# Tuning a nanobody against a cyanobacterial DUF4347 protein

The target is a DUF4347 domain-containing protein from Cyanophyceae.

Target sequence: MIALDTQEVASDATTLASYTLVVIDTAVEDYPFLVDGVVQGATVLVLDRDRDGIEQTSQAILDLGCNVTSLHLVAHGSPGCLHLGNTELSLQTIESYSLHLTSWFLPSWFYASQNSVIPTLYLYSCCAVSGEAGAELMHRLHDLTGARVAASTVPLGAVDQVNNWELNAVIATRSTDAFTPQLPFLADTLANYAGVLV

Starting nanobody, with both chains numbered sequentially: QVQLQESGGGLVQPGGSLRLSCAASGRIYNIVAASWFRQAPGKEREFVAVALTLGGKTFYADSVQGRFTVSRDDAKNTVYLQMNSLKPEDTAVYYCAIRGAYRGGEQYPYWGQGTQVTVSS

Structure prediction before any mutation:
Amino acid sequence: MIALDTQEVASDATTLASYTLVVIDTAVEDYPFLVDGVVQGATVLVLDRDRDGIEQTSQAILDLGCNVTSLHLVAHGSPGCLHLGNTELSLQTIESYSLHLTSWFLPSWFYASQNSVIPTLYLYSCCAVSGEAGAELMHRLHDLTGARVAASTVPLGAVDQVNNWELNAVIATRSTDAFTPQLPFLADTLANYAGVLV
Amino acid sequence: QVQLQESGGGLVQPGGSLRLSCAASGRIYNIVAASWFRQAPGKEREFVAVALTLGGKTFYADSVQGRFTVSRDDAKNTVYLQMNSLKPEDTAVYYCAIRGAYRGGEQYPYWGQGTQVTVSS
Repeated sequence: MIALDTQEVASDATTLASYTLVVIDTAVEDYPFLVDGVVQGATVLVLDRDRDGIEQTSQAILDLGCNVTSLHLVAHGSPGCLHLGNTELSLQTIESYSLHLTSWFLPSWFYASQNSVIPTLYLYSCCAVSGEAGAELMHRLHDLTGARVAASTVPLGAVDQVNNWELNAVIATRSTDAFTPQLPFLADTLANYAGVLV
Repeated sequence: QVQLQESGGGLVQPGGSLRLSCAASGRIYNIVAASWFRQAPGKEREFVAVALTLGGKTFYADSVQGRFTVSRDDAKNTVYLQMNSLKPEDTAVYYCAIRGAYRGGEQYPYWGQGTQVTVSS
């Protein structure tokens, strides 16, 4: 007797996933578990910890034909500071990355306005967006990328009694209409990830 | 105040070619992107092509892919659009735009006044 193991894949998420880049820093606990749980169609970049994470992200976007509308930065941070490979994205460094950040969504922004798709940058570090420095970092990222910026004010992952993946902090210019984050991970991965993103 | 001026438009037969130029009246530092847009009568302005500084990459609207080539000469503050195999549907006013790396100031965006391209037999 052959048992068929069928995993349900969200068909609408597959279409959106083709414009999705998931960037995962290797300091994230059990990051291979998250890598294995990325939805079909999305591109995964595991950062080389010895190289600049912003430069690696930019190269991946270029290699995808600058058609990324959903960019997920899965990394740890500290107040006002996101850790990506061998660099930090913070108020102190952000101006030196202005060429990179302003380029990330530029072609897709022209296309997205025609298709009602709002380019979105997802930050998975609550520490990076904490406090006055963190709030300013989110605003600077919004200003430079032109993208909606979504993040959480509390840790993501295995927090307390349930896995929390709620993105409750959003900065956008054009739309305050219902925003339902489309996270690029399988439901089983979200439910069973044992680490915490700070 | 930097101003952009397009030139090279005109009347051309289907299958013909034109080269558009866009010159800036002064230097624009830290260019991120040099772009072309067009607007046909009764239609919204649409993206045509972009030349990014990052990676030296160029991107095109599907309708012009393989027929148009965008380029730039940053030393001359000039942007070009080589248009080959022109079709009647390419008839429009063409605009150039240049984007700098900084936001929150007077550096974004720079736009030209447009040049007419007419493709007709």

All structures and binding effects here are computed predictions, and none is an experimental measurement.

## Mutant 1: G55F, K57R, A101L

In the nanobody's CDR2, G55 grazes target L62 and K57 rests against it. In CDR3, A101 only brushes target S98 and T102. With all three swapped, predicted binding is improved, and this mutant becomes the reference.

F55 spreads over target S58, Q59, L62 and H100. R57 keeps the L62 contact, hydrogen-bonds to that residue's backbone and forms a salt bridge with target D63. L101 settles against S98 and T102. Longer side chains probably cover more surface, though no one swap can claim the gain.

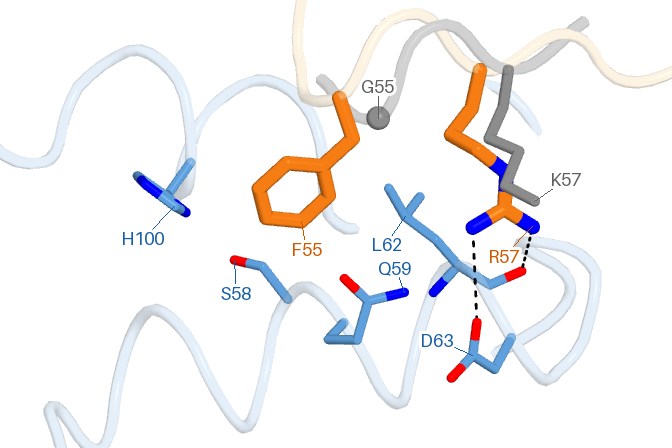
G55F and K57R beside target S58, Q59, L62, D63 and H100, with old side chains gray, new ones orange and target residues blue. In every panel, a dashed line is a polar contact in that particular model; some don't hold up in repeat predictions, and the text doesn't count them.

## Mutant 2: V32L

V32, in CDR1, sits against target L99 and T102. The leucine version is a poorer predicted binder.

The pose shifts, and L32 keeps only T102. Both side chains are hydrophobic, so shape is the likely issue: compact valine seems to fit where longer leucine does not.

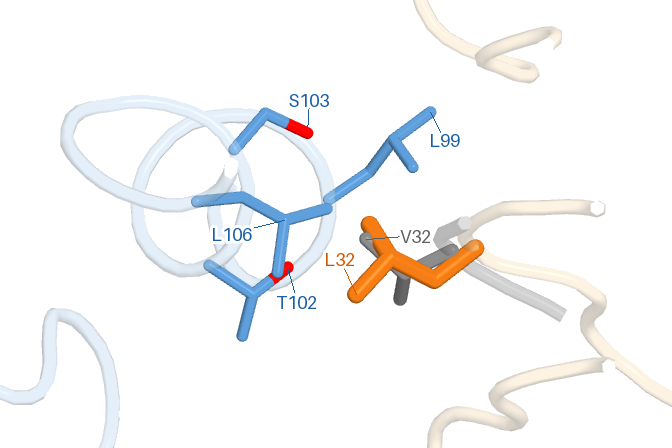
V32L among target L99, T102, S103 and L106.

## Mutant 3: V32T, F59G, Y102K

Besides V32, this changes CDR2's F59, which covers target L62, G65 and C66, and CDR3's Y102, which skims target E95. Predicted affinity is much lower.

The nanobody moves, bringing its Q107 onto target T102. T32 holds only target L99, while G59 and K102 make no lasting contact. Removing the F59 ring plausibly costs a lot, although threonine's added polarity may also matter.

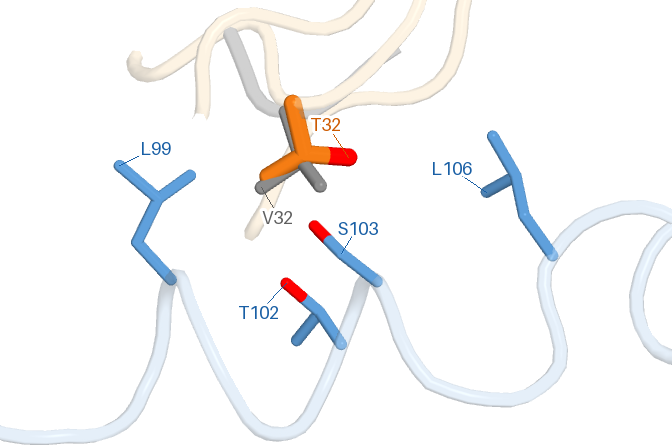
V32T with target L99, T102, S103 and L106.

## Mutant 4: L54V, L101R

L54, in CDR2, nestles among target L62, L99, H100 and S103, while L101 lies against target S98 and T102. These swaps are expected to reduce affinity sharply.

V54 reaches only L99 and H100. R101 hydrogen-bonds to S98 but lets go of T102, and nanobody R99 gains a hydrogen bond to the target's L144 backbone. The new polar bonds apparently cannot replace the lost leucine packing.

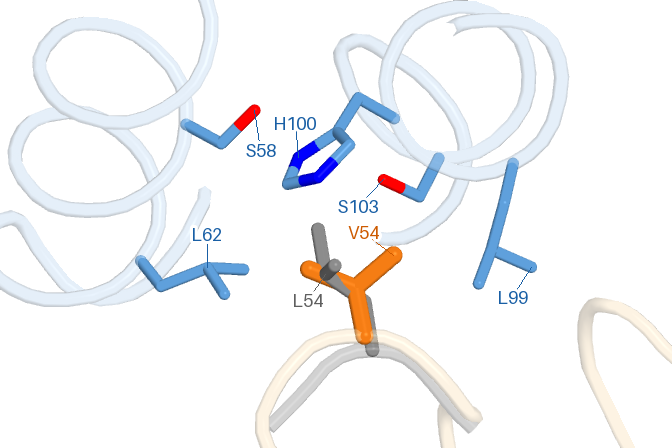
L54V near target S58, L62, L99, H100 and S103.

## Mutant 5: L54K, R103S, Y108R

L54 changes along with two CDR3 residues: R103, which hydrogen-bonds to the backbone of target D143, and Y108, which touches target L106. Predicted binding is greatly reduced.

No reliable binding arrangement emerges, so there are no new contacts to inspect. Placing a charge between two target leucines is probably costly, but the other swaps could contribute.

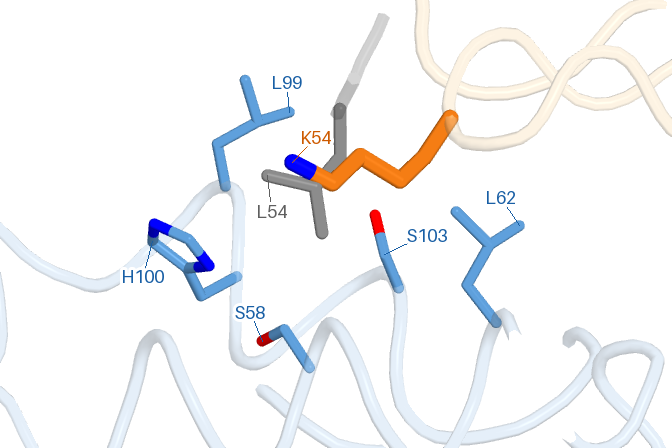
L54K alongside target S58, L62, L99, H100 and S103.

## Mutant 6: L52D, R57Y, L101F

CDR2's L52 lightly touches target L62 and C66, R57 engages target L62 and D63, and L101 meets target S98 and T102. The mutant is a far poorer predicted binder.

Again the complex cannot be placed with confidence. Aspartate brings a charge to a greasy patch and tyrosine cannot form the D63 salt bridge, but either explanation is a guess from chemistry.

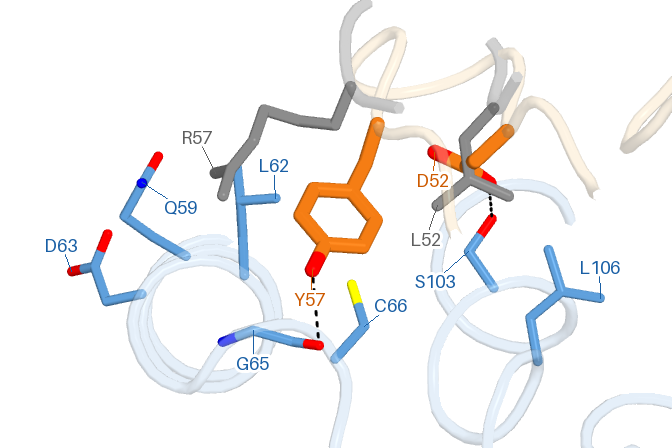
R57Y and L52D with target Q59, L62, D63, G65, C66, S103 and L106.

## Mutant 7: L54N, F55M, L101M

Three hydrophobic residues change: L54 in its cluster, F55 over target S58, Q59, L62 and H100, and L101 beside target S98 and T102. Predicted affinity falls steeply.

N54 hydrogen-bonds to target H100 but loses L62 and S103. M55 retains only Q59 and L62, while M101 adds target L99. As with valine, position 54 no longer spans both target leucines, a likely part of the loss.

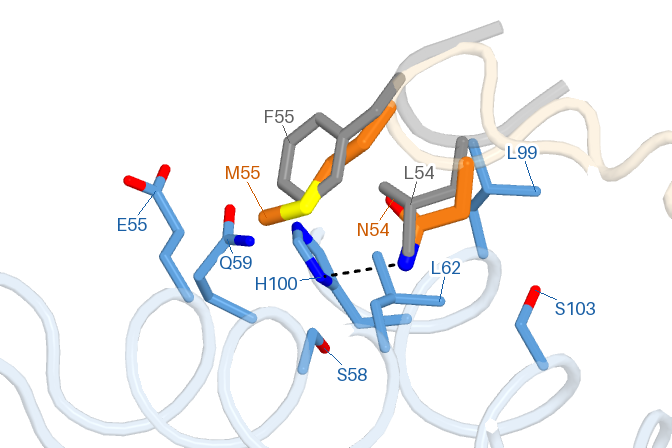
L54N and F55M facing target E55, S58, Q59, L62, L99, H100 and S103.

## Mutant 8: P109L

P109, near the end of CDR3, has no stable contact with the target. Leucine here gives a better predicted binder, which takes over as the reference.

L109 itself only grazes target F110, but the pose shifts. Nanobody L52 now meets target L106, R99 meets target W109, and Q107 hydrogen-bonds to the target's D143 backbone. The benefit looks indirect: removing proline's backbone constraint may let the nanobody seat differently.

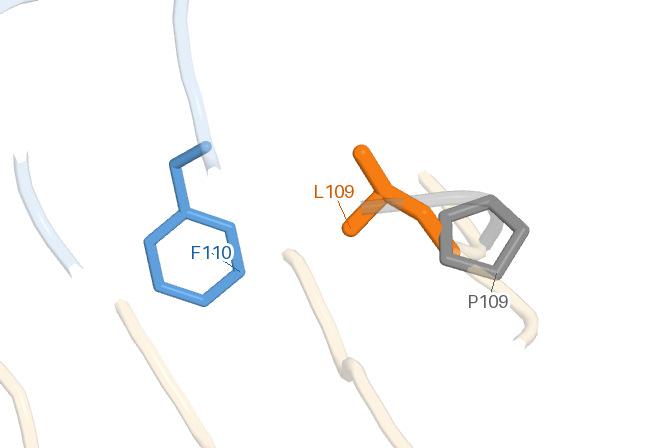
P109L near target F110, with the old binder laid onto the new pose.

## Mutant 9: T53I, F59Q, L109W

CDR2's T53 touches target L99, F59 covers target L62, G65 and C66, and L109 brushes target F110. Predicted binding is reduced.

I53 keeps its partner, W109 presses against F110, and nanobody V32, A33 and L52 gain contact with the target's own W109. Q59 hydrogen-bonds to the G65 backbone, but both it and L52 lose target L62. Uncovering that leucine may outweigh the gains.

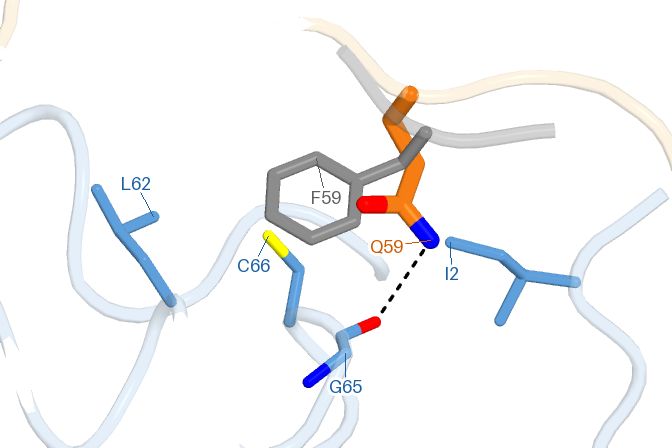
F59Q next to target I2, L62, G65 and C66.

## Mutant 10: F55Y, F59S, G105R

F55 lies across target S58, Q59 and L62, F59 covers its usual patch, and CDR3's G105 just reaches target E95. Together the swaps lower predicted affinity.

Y55 keeps only L62, S59 scarcely meets G65, and nanobody L52 loses target L62. R105 forms a salt bridge with E95 but also approaches the like charge of target R140. Thinner packing and mixed electrostatics could both be responsible.

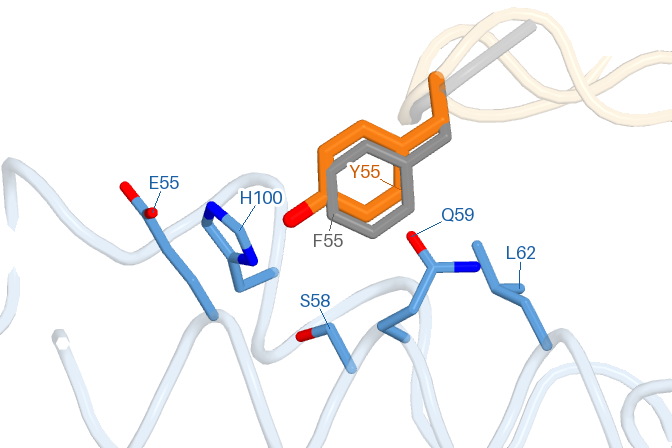
F55Y with target E55, S58, Q59, L62 and H100.

## Mutant 11: R99D

CDR3's R99 leans on target W109. Reversing its charge leaves predicted binding essentially unchanged, and the reference stays.

D99 instead touches target P107 and S108, hydrogen-bonding to the serine's side chain and backbone. One set of contacts seems to offset the other, suggesting that positive charge is not needed here.

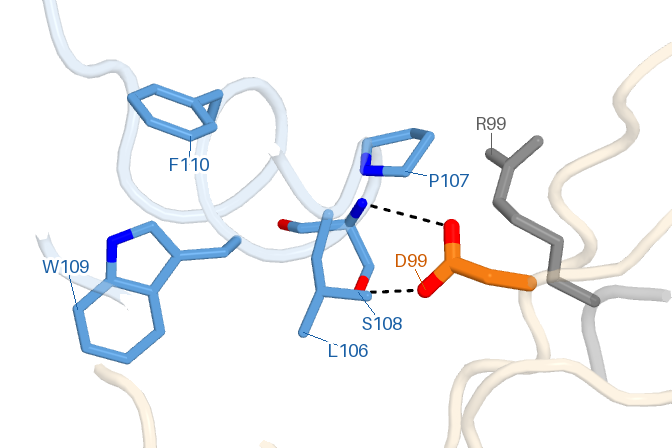
R99D beside target L106, P107, S108, W109 and F110.

## Mutant 12: L52I, R99L

L52 contacts target L62 and L106, and R99 still rests on target W109. This pair is expected to enhance affinity and is carried forward in the new reference.

I52 keeps only L106, while the nanobody's L99 fits against target T102, W109 and F110. Nanobody A33, F47 and A97 gain target L106, L4 and F110, respectively. Leucine plausibly suits the aromatic patch better than a charged residue, though isoleucine's share is unknown.

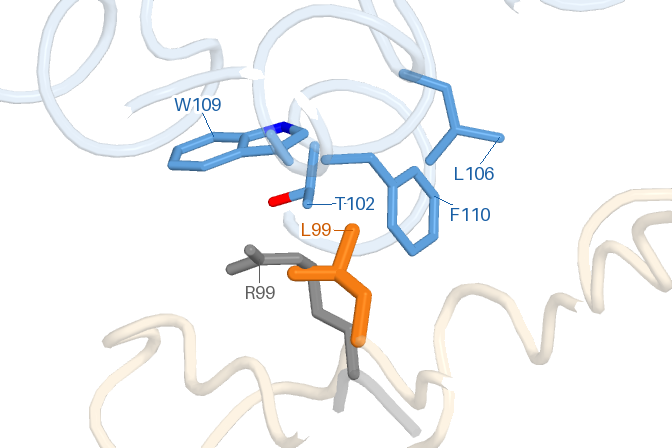
R99L among target T102, L106, W109 and F110.

## Mutant 13: A33K, T53I, F59I

CDR1's A33 tucks against target L106 and F110, T53 touches target L99, and F59 covers target L62, G65 and C66. Predicted binding is much weaker.

The pose changes. K33 hydrogen-bonds to the backbone of target T102 and F105, I53 loses steady contact, and I59 moves to target L16, C66 and L106. Nanobody S35 and F37 leave target F110, though F47 picks it up. Lysine may be too large for alanine's space.

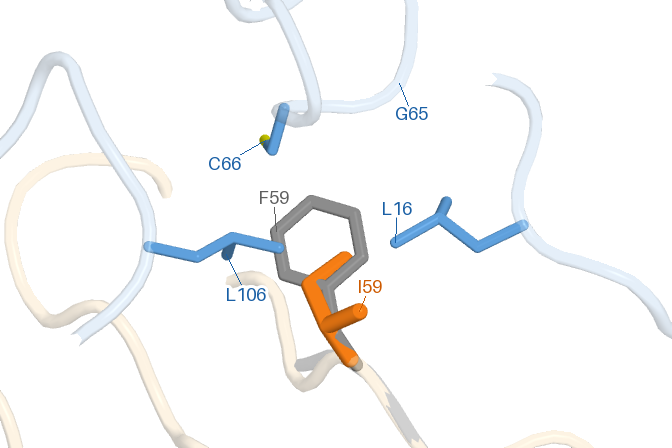
F59I near target L16, G65, C66 and L106, with the old binder laid onto the new pose.

## Mutant 14: F55G, R57K

These swaps restore two starting residues. F55 currently spans target E55, S58, Q59 and L62, and R57 engages target L62 and D63. Predicted affinity is about the same, so the reference keeps F55 and R57.

G55 merely brushes L62, and K57 touches it without the hydrogen bond or salt bridge. Nanobody F47 trades target L4 for a backbone hydrogen bond to target Y111. The contacts do not readily explain so little change. A101L may have mattered more in mutant 1, but the background has changed since.

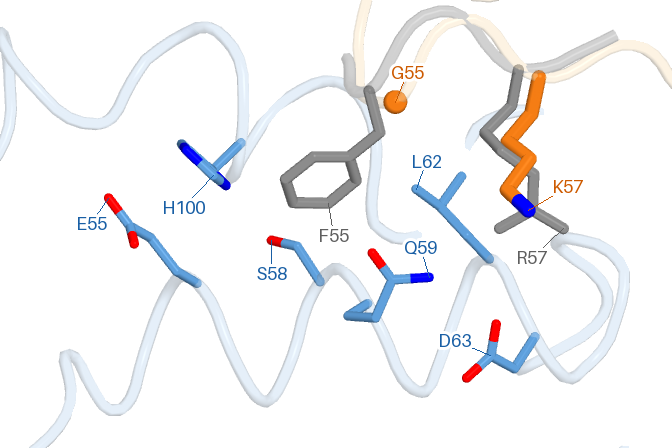
F55G and R57K with target E55, S58, Q59, L62, D63 and H100.

## Mutant 15: L54S, F59Y, L109I

L54 sits among target L62, L99 and H100, F59 covers target L62, G65 and C66, and L109 now rests on target F110. The result is a poorer predicted binder.

Y59 keeps the ring's contacts, adds target I2 and hydrogen-bonds to the L62 backbone. I109 adds target W109. S54, however, retains only a hydrogen bond to H100, and neighboring T53 loses target L99. Position 54 is therefore the likeliest cause.

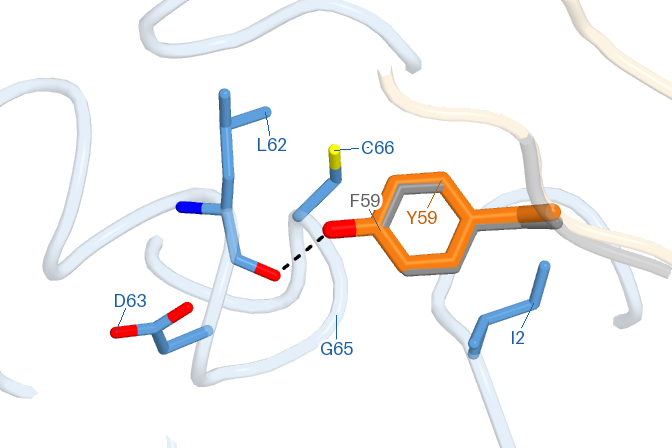
F59Y beside target I2, L62, D63, G65 and C66.

## What this target wants

The best design is mutant 12, carrying L52I, G55F, K57R, R99L, A101L and P109L. It is a far better predicted binder than the start, with a confidently modelled interface.

Final sequence: QVQLQESGGGLVQPGGSLRLSCAASGRIYNIVAASWFRQAPGKEREFVAVAITLFGRTFYADSVQGRFTVSRDDAKNTVYLQMNSLKPEDTAVYYCAILGLYRGGEQYLYWGQGTQVTVSS

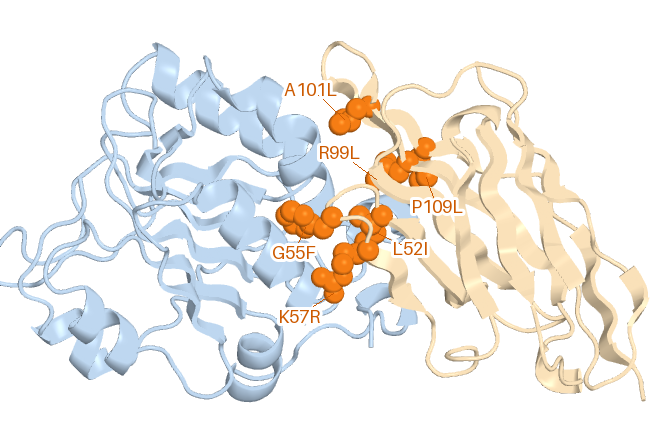
The final complex, with the target pale blue, the binder pale orange and side chains that differ from the start as orange spheres.

The predictions favor well-fitted hydrophobic side chains on two target surfaces. On the first, nanobody L54 spans target L62, L99 and H100, F59 covers L62, G65 and C66, and compact V32 meets L99, T102 and S103. Every mutant altering one of these three has lower predicted affinity, although only V32L is tested alone.

The second surface is target L106, W109 and F110. Here the predictions favor small A33, aliphatic I52 and L99, and leucine over proline at 109, with framework F37 and W111 helping to surround F110. Nearby, L101 touches target S98, and Q107 supplies hydrogen bonds to target T102 and the D143 and L144 backbone.

Nanobody F55 and R57 make attractive contacts but appear dispensable as a pair. The changes to avoid, going by these predictions, are shortening position 54, removing the ring at 59, enlarging 32 or 33, and putting charge at 52 or 54. New hydrogen bonds and salt bridges do not appear to compensate for lost hydrophobic fit.